The starting design is a 122-residue nanobody directed at an LtfC/p132/Gp6 beta-sandwich domain-containing protein from Rhodococcus. All structures and changes in binding described here are computed, and none is an experimental finding. Residues are numbered sequentially along each chain, without an antibody numbering scheme.

Target sequence: MSTNQIGLTPTECKLVLATGGDFQWTFRYDGGNYPAGSSLYFIVGEDQWDFTISGDTATIKIESAVADLVPTQTRFRLIFKETTTPTTETVIAYGTVTRVGR

Starting nanobody: QVQLQESGGGLVQAGGSLRLSCAASGNTFRIIIMGWYRQAPGKEREFVAGILNSPLVNYADSVKGRFTISRDNAKNTVYLQMNSLKPEDTAVYYCAVALKFSGSNFENFDYWGQGTQVTVSS

The nanobody engages the target with all three CDRs. In CDR1, R30 and I32 lie against the target strand running from T11 to C13. CDR2 pairs its backbone with target R28 and D30, while its L56 rests among target F27, Y34, L40 and I92. CDR3 forms backbone hydrogen bonds with target K14, V16 and Q24, and its F101 reaches into a hydrophobic pocket lined by target C13, F23, W25, F27, F42, L78 and A93.

Each variant is built on, and compared with, the best design so far, called the template. Substitutions are always in the nanobody, and target residues are identified as such.

## Variant 1

With I32T, F101I, N105Y and F106W, predicted affinity falls. I101 keeps its backbone bonds but no longer reaches target F27, F42, L78 or A93, and T32 also loses target A93. W106 gains a hydrogen bond to the target T26 backbone as Y105 gives one up. A less well filled pocket is a plausible cause, though four simultaneous changes leave that unproven.

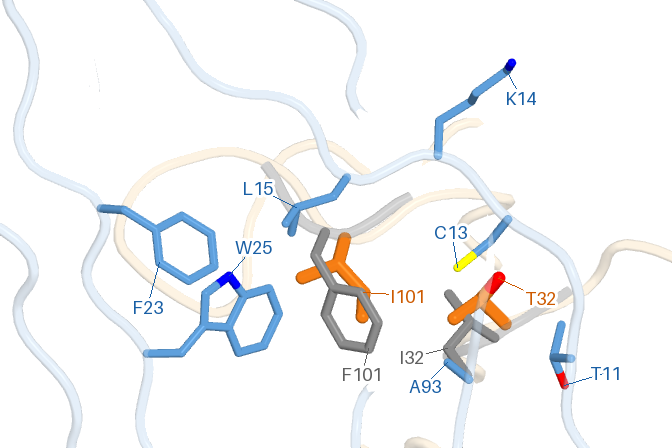
F101I and I32T near target C13, F23, W25 and A93, with old side chains in gray, new ones in orange and target residues in blue. Dashes in these pictures mark polar contacts in a single prediction; the discussion ignores those that don't recur across predictions.

## Variant 2

Combining I32K, V57A, S102N and N105S makes predicted affinity fall sharply. No reliable bound structure emerges. In the template, I32 touches target T11, C13 and A93, a largely nonpolar patch that may suit a charged lysine poorly. A57 also offers less side chain to lay against target R28 and D30.

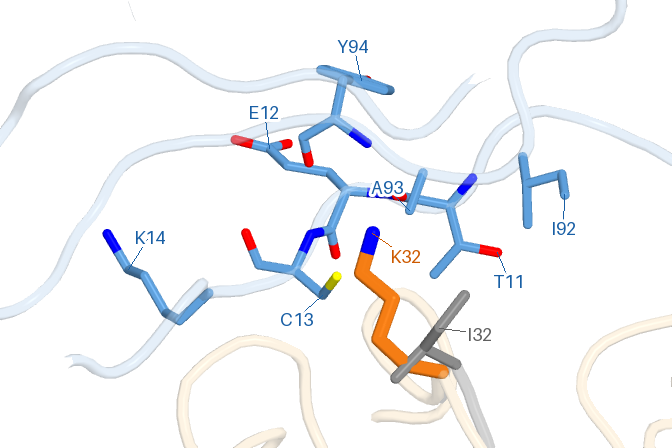
I32K, overlaid on the template's pose, near target T11, C13 and A93.

## Variant 3

I33V and L99V each remove one carbon, and predicted affinity falls steeply. V33 still contacts target W25, but V99 only grazes target C13 and lacks the backbone bond L99 made to target K14. Nearby, R30, I32 and N53 each lose a contact. Even conservative substitutions, it seems, can unsettle neighbouring loops.

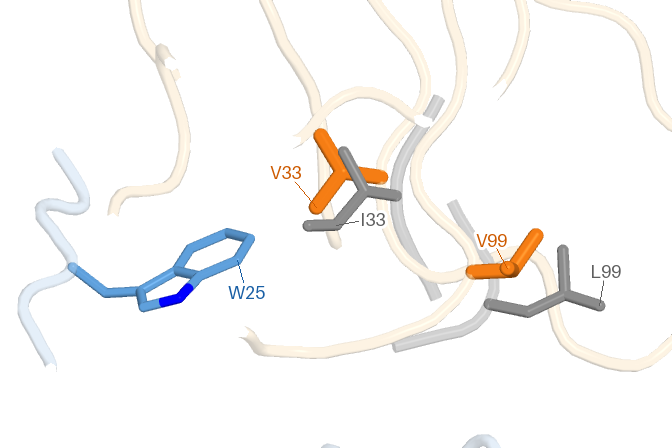
L99V and I33V, shown with target W25.

## Variant 4

The pair I32M and K100W brings a large fall in predicted affinity. The complex can no longer be modelled with confidence. Methionine is longer than the isoleucine it replaces beside target C13, and tryptophan is much bulkier than the lysine lying across target K14 and V16. Crowding at either site is possible.

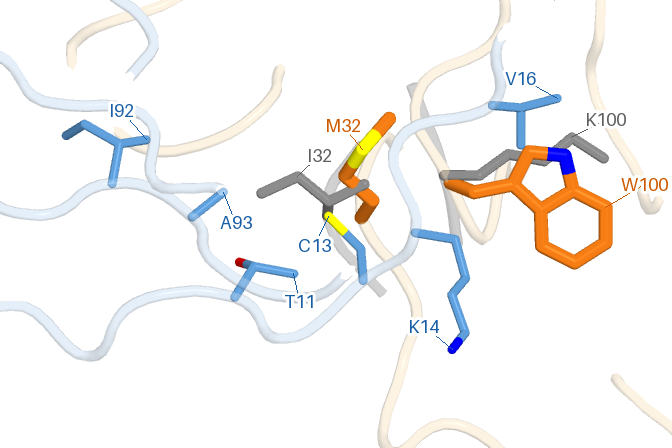
I32M and K100W near target T11, C13, K14 and V16.

## Variant 5

K100E alone leaves predicted affinity about level, so the template stays. Glutamate lies against target K14 and V16 just as lysine did. Reversing the charge beside a target lysine might seem helpful, but no salt bridge forms, which suggests that this position contributes mainly through its aliphatic stem. The backbone bond from L99 to target K14 disappears at no evident net cost.

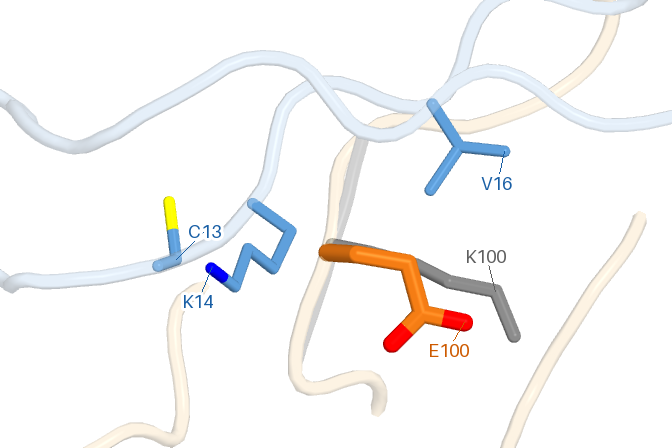
K100E beside target C13, K14 and V16.

## Variant 6

Predicted affinity is essentially unchanged by R30S, and the substitution is not kept. Arginine rested against target E12 without forming a salt bridge. Serine gives up that packing and hydrogen bonds to the same residue's backbone, apparently an even trade.

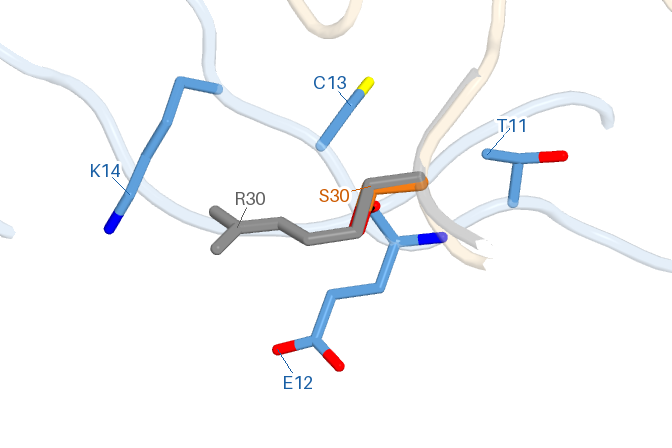
R30S beside target T11 and E12.

## Variant 7

When N53P, K100R, S102R and N105S are made together, predicted affinity falls. N53 had hydrogen bonded to target T11 and to the backbone of target T9 and I92. Proline has no hydrogen to donate and merely touches target I92. Both arginines preserve the earlier contacts at their positions, so the lost polar network is a likely contributor.

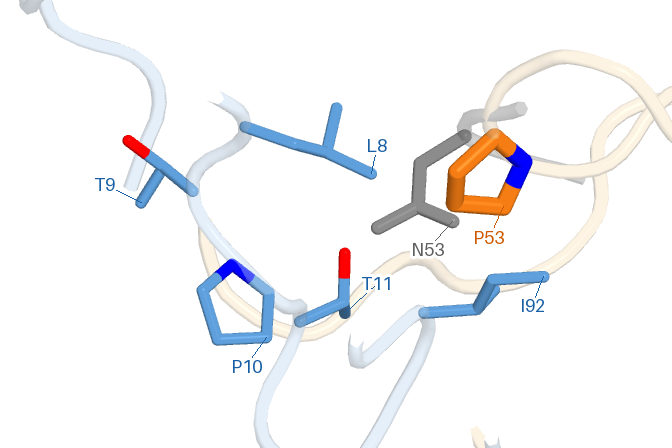
N53P among target L8, T9, T11 and I92.

## Variant 8

With R30H alone, predicted affinity rises. Histidine both packs against target E12, as arginine did, and hydrogen bonds to its backbone, as serine did. A compact polar ring that does both jobs probably explains the gain. The template now carries H30.

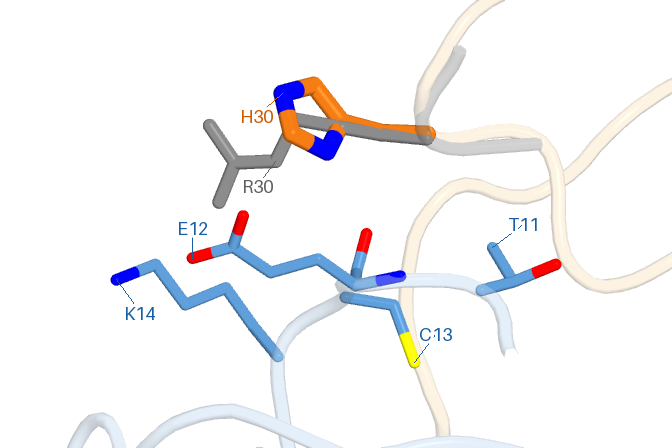
R30H next to target T11 and E12.

## Variant 9

G103S and N105G go in together, and predicted affinity rises. Both positions keep their backbone bonds to target Q24. S103 adds a main-chain bond to target V16, and its hydroxyl reaches the backbone of target V16 and A18. G105 surrenders asparagine's contacts with target W25 and T26, while F101 gains target F76. The new hydrogen bonds may outweigh the losses, though neither substitution is tested alone. Both join the template.

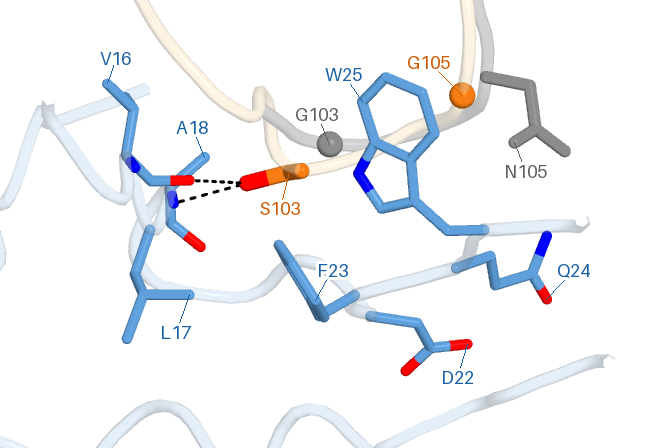
G103S and N105G near target V16, A18, Q24 and W25.

## Variant 10

P55D, Y59F, S102N and S104L produce a steep fall in predicted affinity. The variant has no dependable docking arrangement. P55 had touched target Y29 and paired with the backbone of target D30, so an aspartate here could meet a like charge. Y59 and S104 had little contact to lose, and N102 might disturb the CDR3 turn.

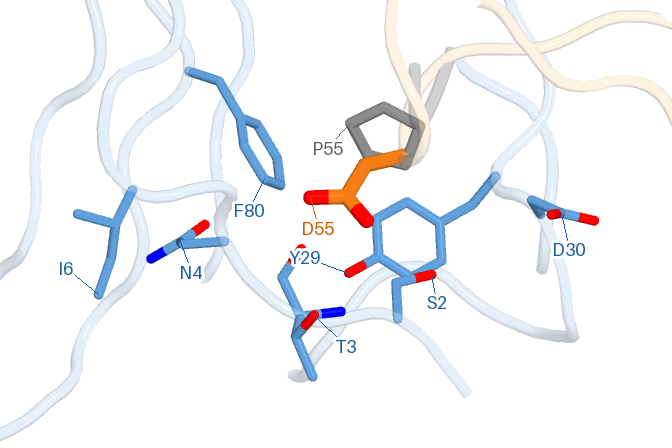
P55D near target Y29 and D30.

## Variant 11

For H30W, I31F, Y59M and S102T, predicted affinity falls a long way. W30 loses both of histidine's interactions with target E12 and, like F31, only brushes target T11. N53 also loses its bond to the target I92 backbone. M59 and T102 gain contacts with target R28 and V16, respectively, without rescuing the design. Larger aromatic rings evidently add no packing at this edge.

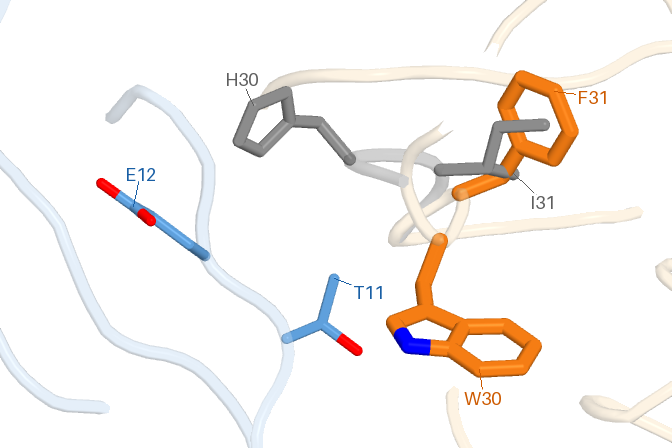
H30W and I31F beside target T11 and E12.

## Variant 12

Predicted affinity falls heavily with F29L, L52F, S102D and G105S. F52 keeps target F27 and adds target I92, but neighbouring N53 loses its bond to that residue's backbone. In CDR3, D102 and S105 lack the backbone bonds their predecessors made to target W25 and Q24. L29 remains peripheral. The extra hydrophobic contact appears not to repay the lost hydrogen bonds.

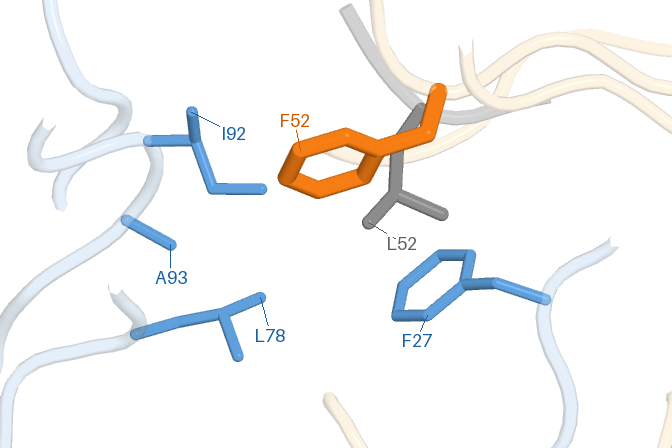
L52F among target F27, L78, I92 and A93.

## Variant 13

F29Y, N58Y, F101K and S104T together cause a large fall in predicted affinity. No convincing complex is found. F101K is the chief suspect, since it replaces a ring surrounded by nonpolar target residues with a charged side chain that is costly to bury. N58Y also removes the amide that bonded to the target T26 backbone.

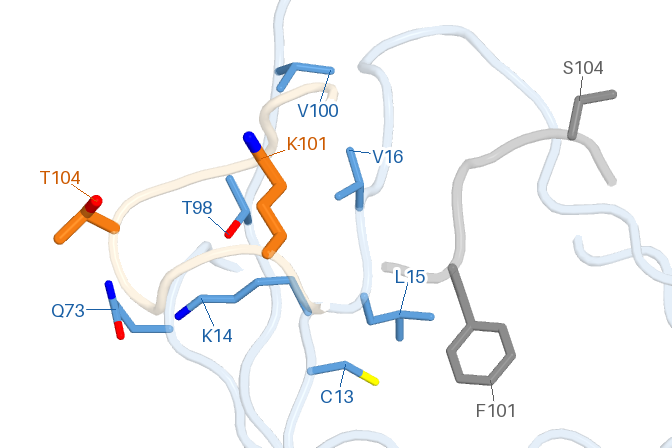
F101K and S104T, overlaid on the template's pose, near target C13, K14, L15 and V16.

## Variant 14

With I32L, P55G, N58D and S102G, predicted affinity rises. D58 exchanges asparagine's bond to the target T26 backbone for a salt bridge and packing with target R28. L32 keeps target T11 and C13 but loses A93, G55 makes little contact, and G102 retains the backbone bond to target W25. L52 and L56 gain target I92 and Y29, while N53 and S103 shed some hydrogen bonds. The salt bridge is an attractive explanation, but its share cannot be separated. All four substitutions pass into the template.

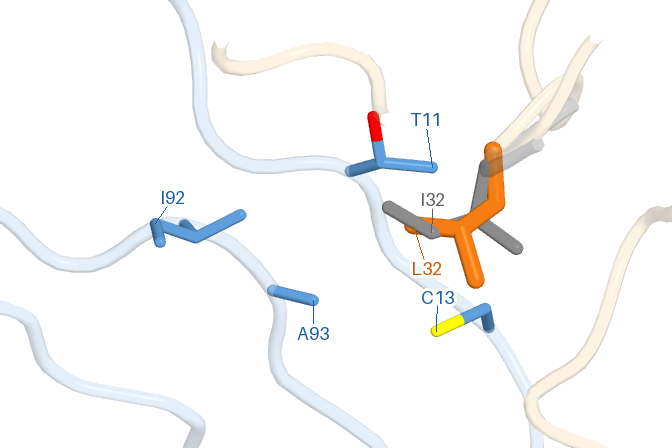
I32L near target T11, C13, I92 and A93.

## Variant 15

After D58F and L99I, predicted affinity falls sharply. F58 trades the salt bridge with target R28 for contact with target F27. Meanwhile F106 loses target W25 and F27, and G105 loses its bond to target Q24, so the new ring may be displacing part of CDR3. I99 makes as little contact as leucine did, although an effect on loop shape remains possible.

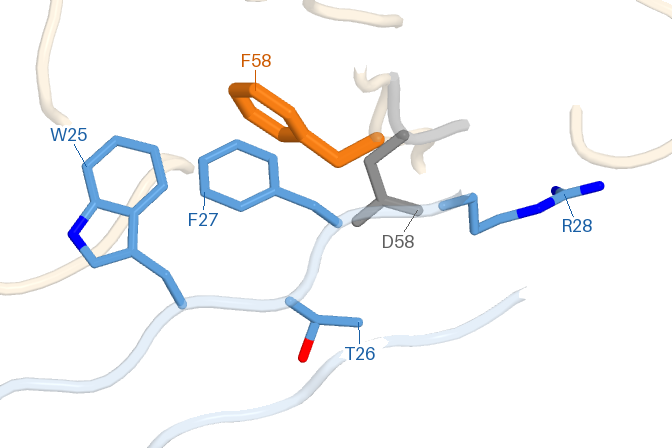
D58F near target W25, F27 and R28.

## Variant 16

The single substitution L56A sends predicted affinity into a steep fall. The nanobody no longer settles into a credible bound position. Leucine had filled the space among target F27, Y29, Y34 and L40, which alanine's methyl group is too short to span. With nothing else changed, this is the clearest evidence for a hydrophobic anchor.

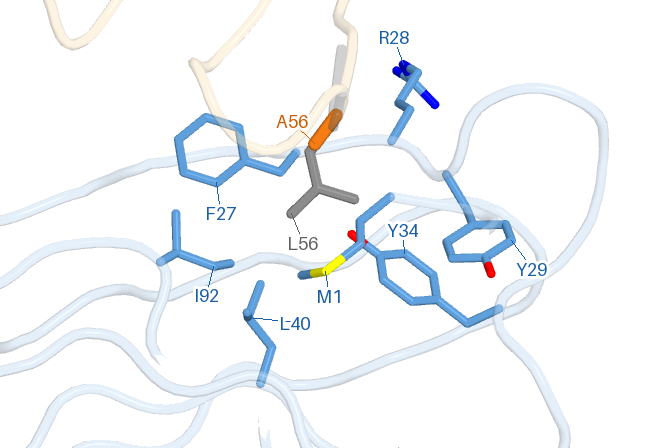
L56A, overlaid on the template's pose, among target F27, Y29, Y34 and L40.

## Variant 17

V57I, D58I, G102R and F106Y make predicted affinity fall substantially. I57 keeps its backbone pairing with target R28 but stops packing against it. I58 abandons the salt bridge for target W25 and F27, while Y106 loses target F27 and hardly reaches W25. R102 adds contact with target V16. As in variant 15, a hydrophobic residue at 58 seems to compete for the surface that position 106 occupied.

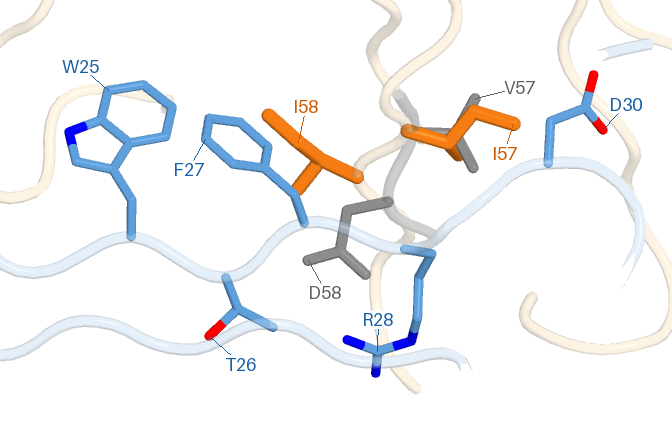
V57I and D58I near target W25, F27, R28 and D30.

## Variant 18

With L32Y, S54I, V57E and S103G, the fall in predicted affinity is large. The bound arrangement is too uncertain to read contacts from. Tyrosine and isoleucine add bulk where smaller residues already touched target C13 and I92, and E57 brings a negative charge near target D30. G103 restores a residue that earlier templates tolerated, making it a less likely cause.

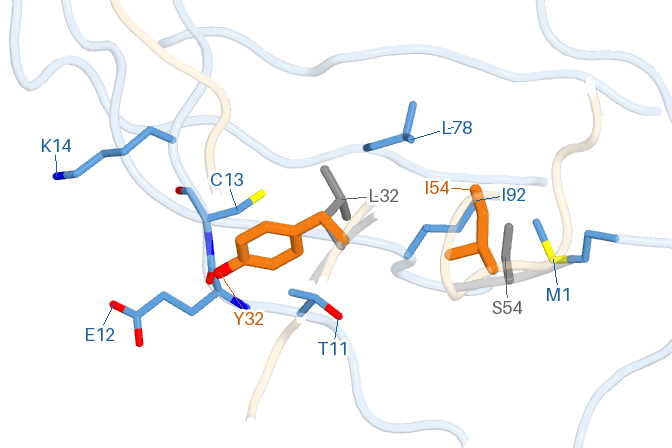
S54I and L32Y, overlaid on the template's pose, near target T11, C13 and I92.

## Variant 19

L32F, V57T, G102D and F106D lead to a severe fall in predicted affinity. No trustworthy complex results. D106 puts a charge where phenylalanine lay against target W25 and F27, and F32 may be too large for the site beside target T11 and C13. T57 and D102 could contribute too.

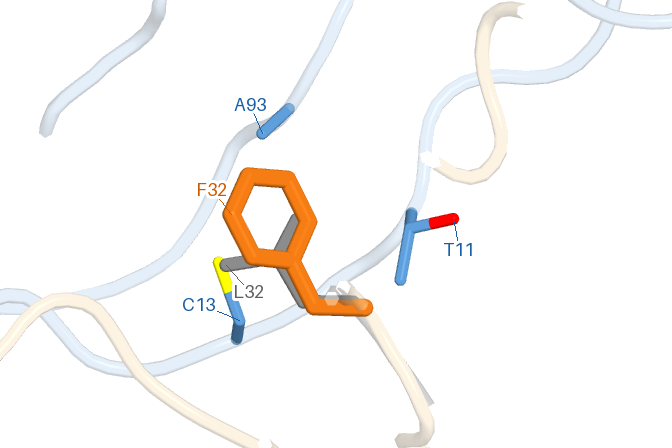
L32F beside target T11, C13 and A93.

## What the predictions favor

The best design is variant 14, which carries R30H, I32L, P55G, N58D, S102G, G103S and N105G. Its interface is modelled with confidence, and its predicted affinity is far above that of the starting nanobody.

Final nanobody: QVQLQESGGGLVQAGGSLRLSCAASGNTFHILIMGWYRQAPGKEREFVAGILNSGLVDYADSVKGRFTISRDNAKNTVYLQMNSLKPEDTAVYYCAVALKFGSSGFENFDYWGQGTQVTVSS

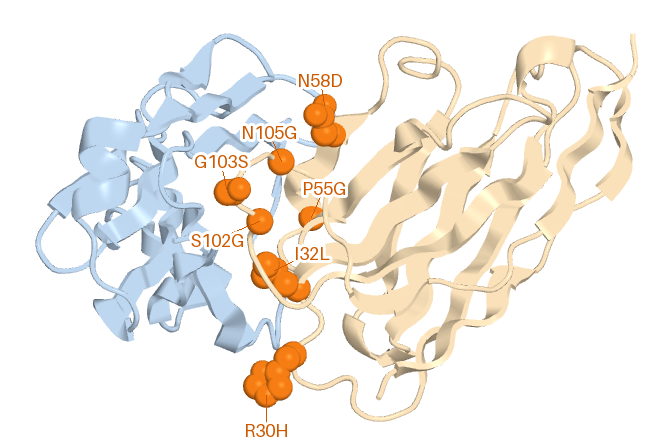
The whole final complex, with the target in pale blue, the nanobody in pale orange and side chains that differ from the start as orange spheres.

The predictions favor two hydrophobic anchors: leucine at 56 among target F27, Y29, Y34 and L40, and phenylalanine at 101 in the pocket around target W25, F42 and L78. F106 covers target W25 and F27, and leucine or isoleucine suits position 32. The case for L56 rests on a single substitution, while the others are inferred from combined changes.

Around this core, the favored side chains are compact and polar: histidine at 30 against target E12, asparagine at 53 bonding to target T11 and I92, and aspartate at 58 opposite target R28. Small residues at 102, 103 and 105 accompany backbone pairing with target Q24 and W25, and valine at 57 pairs with target R28. Position 100 accepts either lysine or glutamate.

The changes to avoid are those that shrink an anchor, put charge against the nonpolar surfaces, or place bulky rings at 30, 32 or 58. Beta-branched residues at 99 also appear only in variants with much weaker predicted binding. Added hydrophobic contact is no gain in itself, and the models favor designs that keep the anchors seated and the backbone pairing with the target's strands largely intact.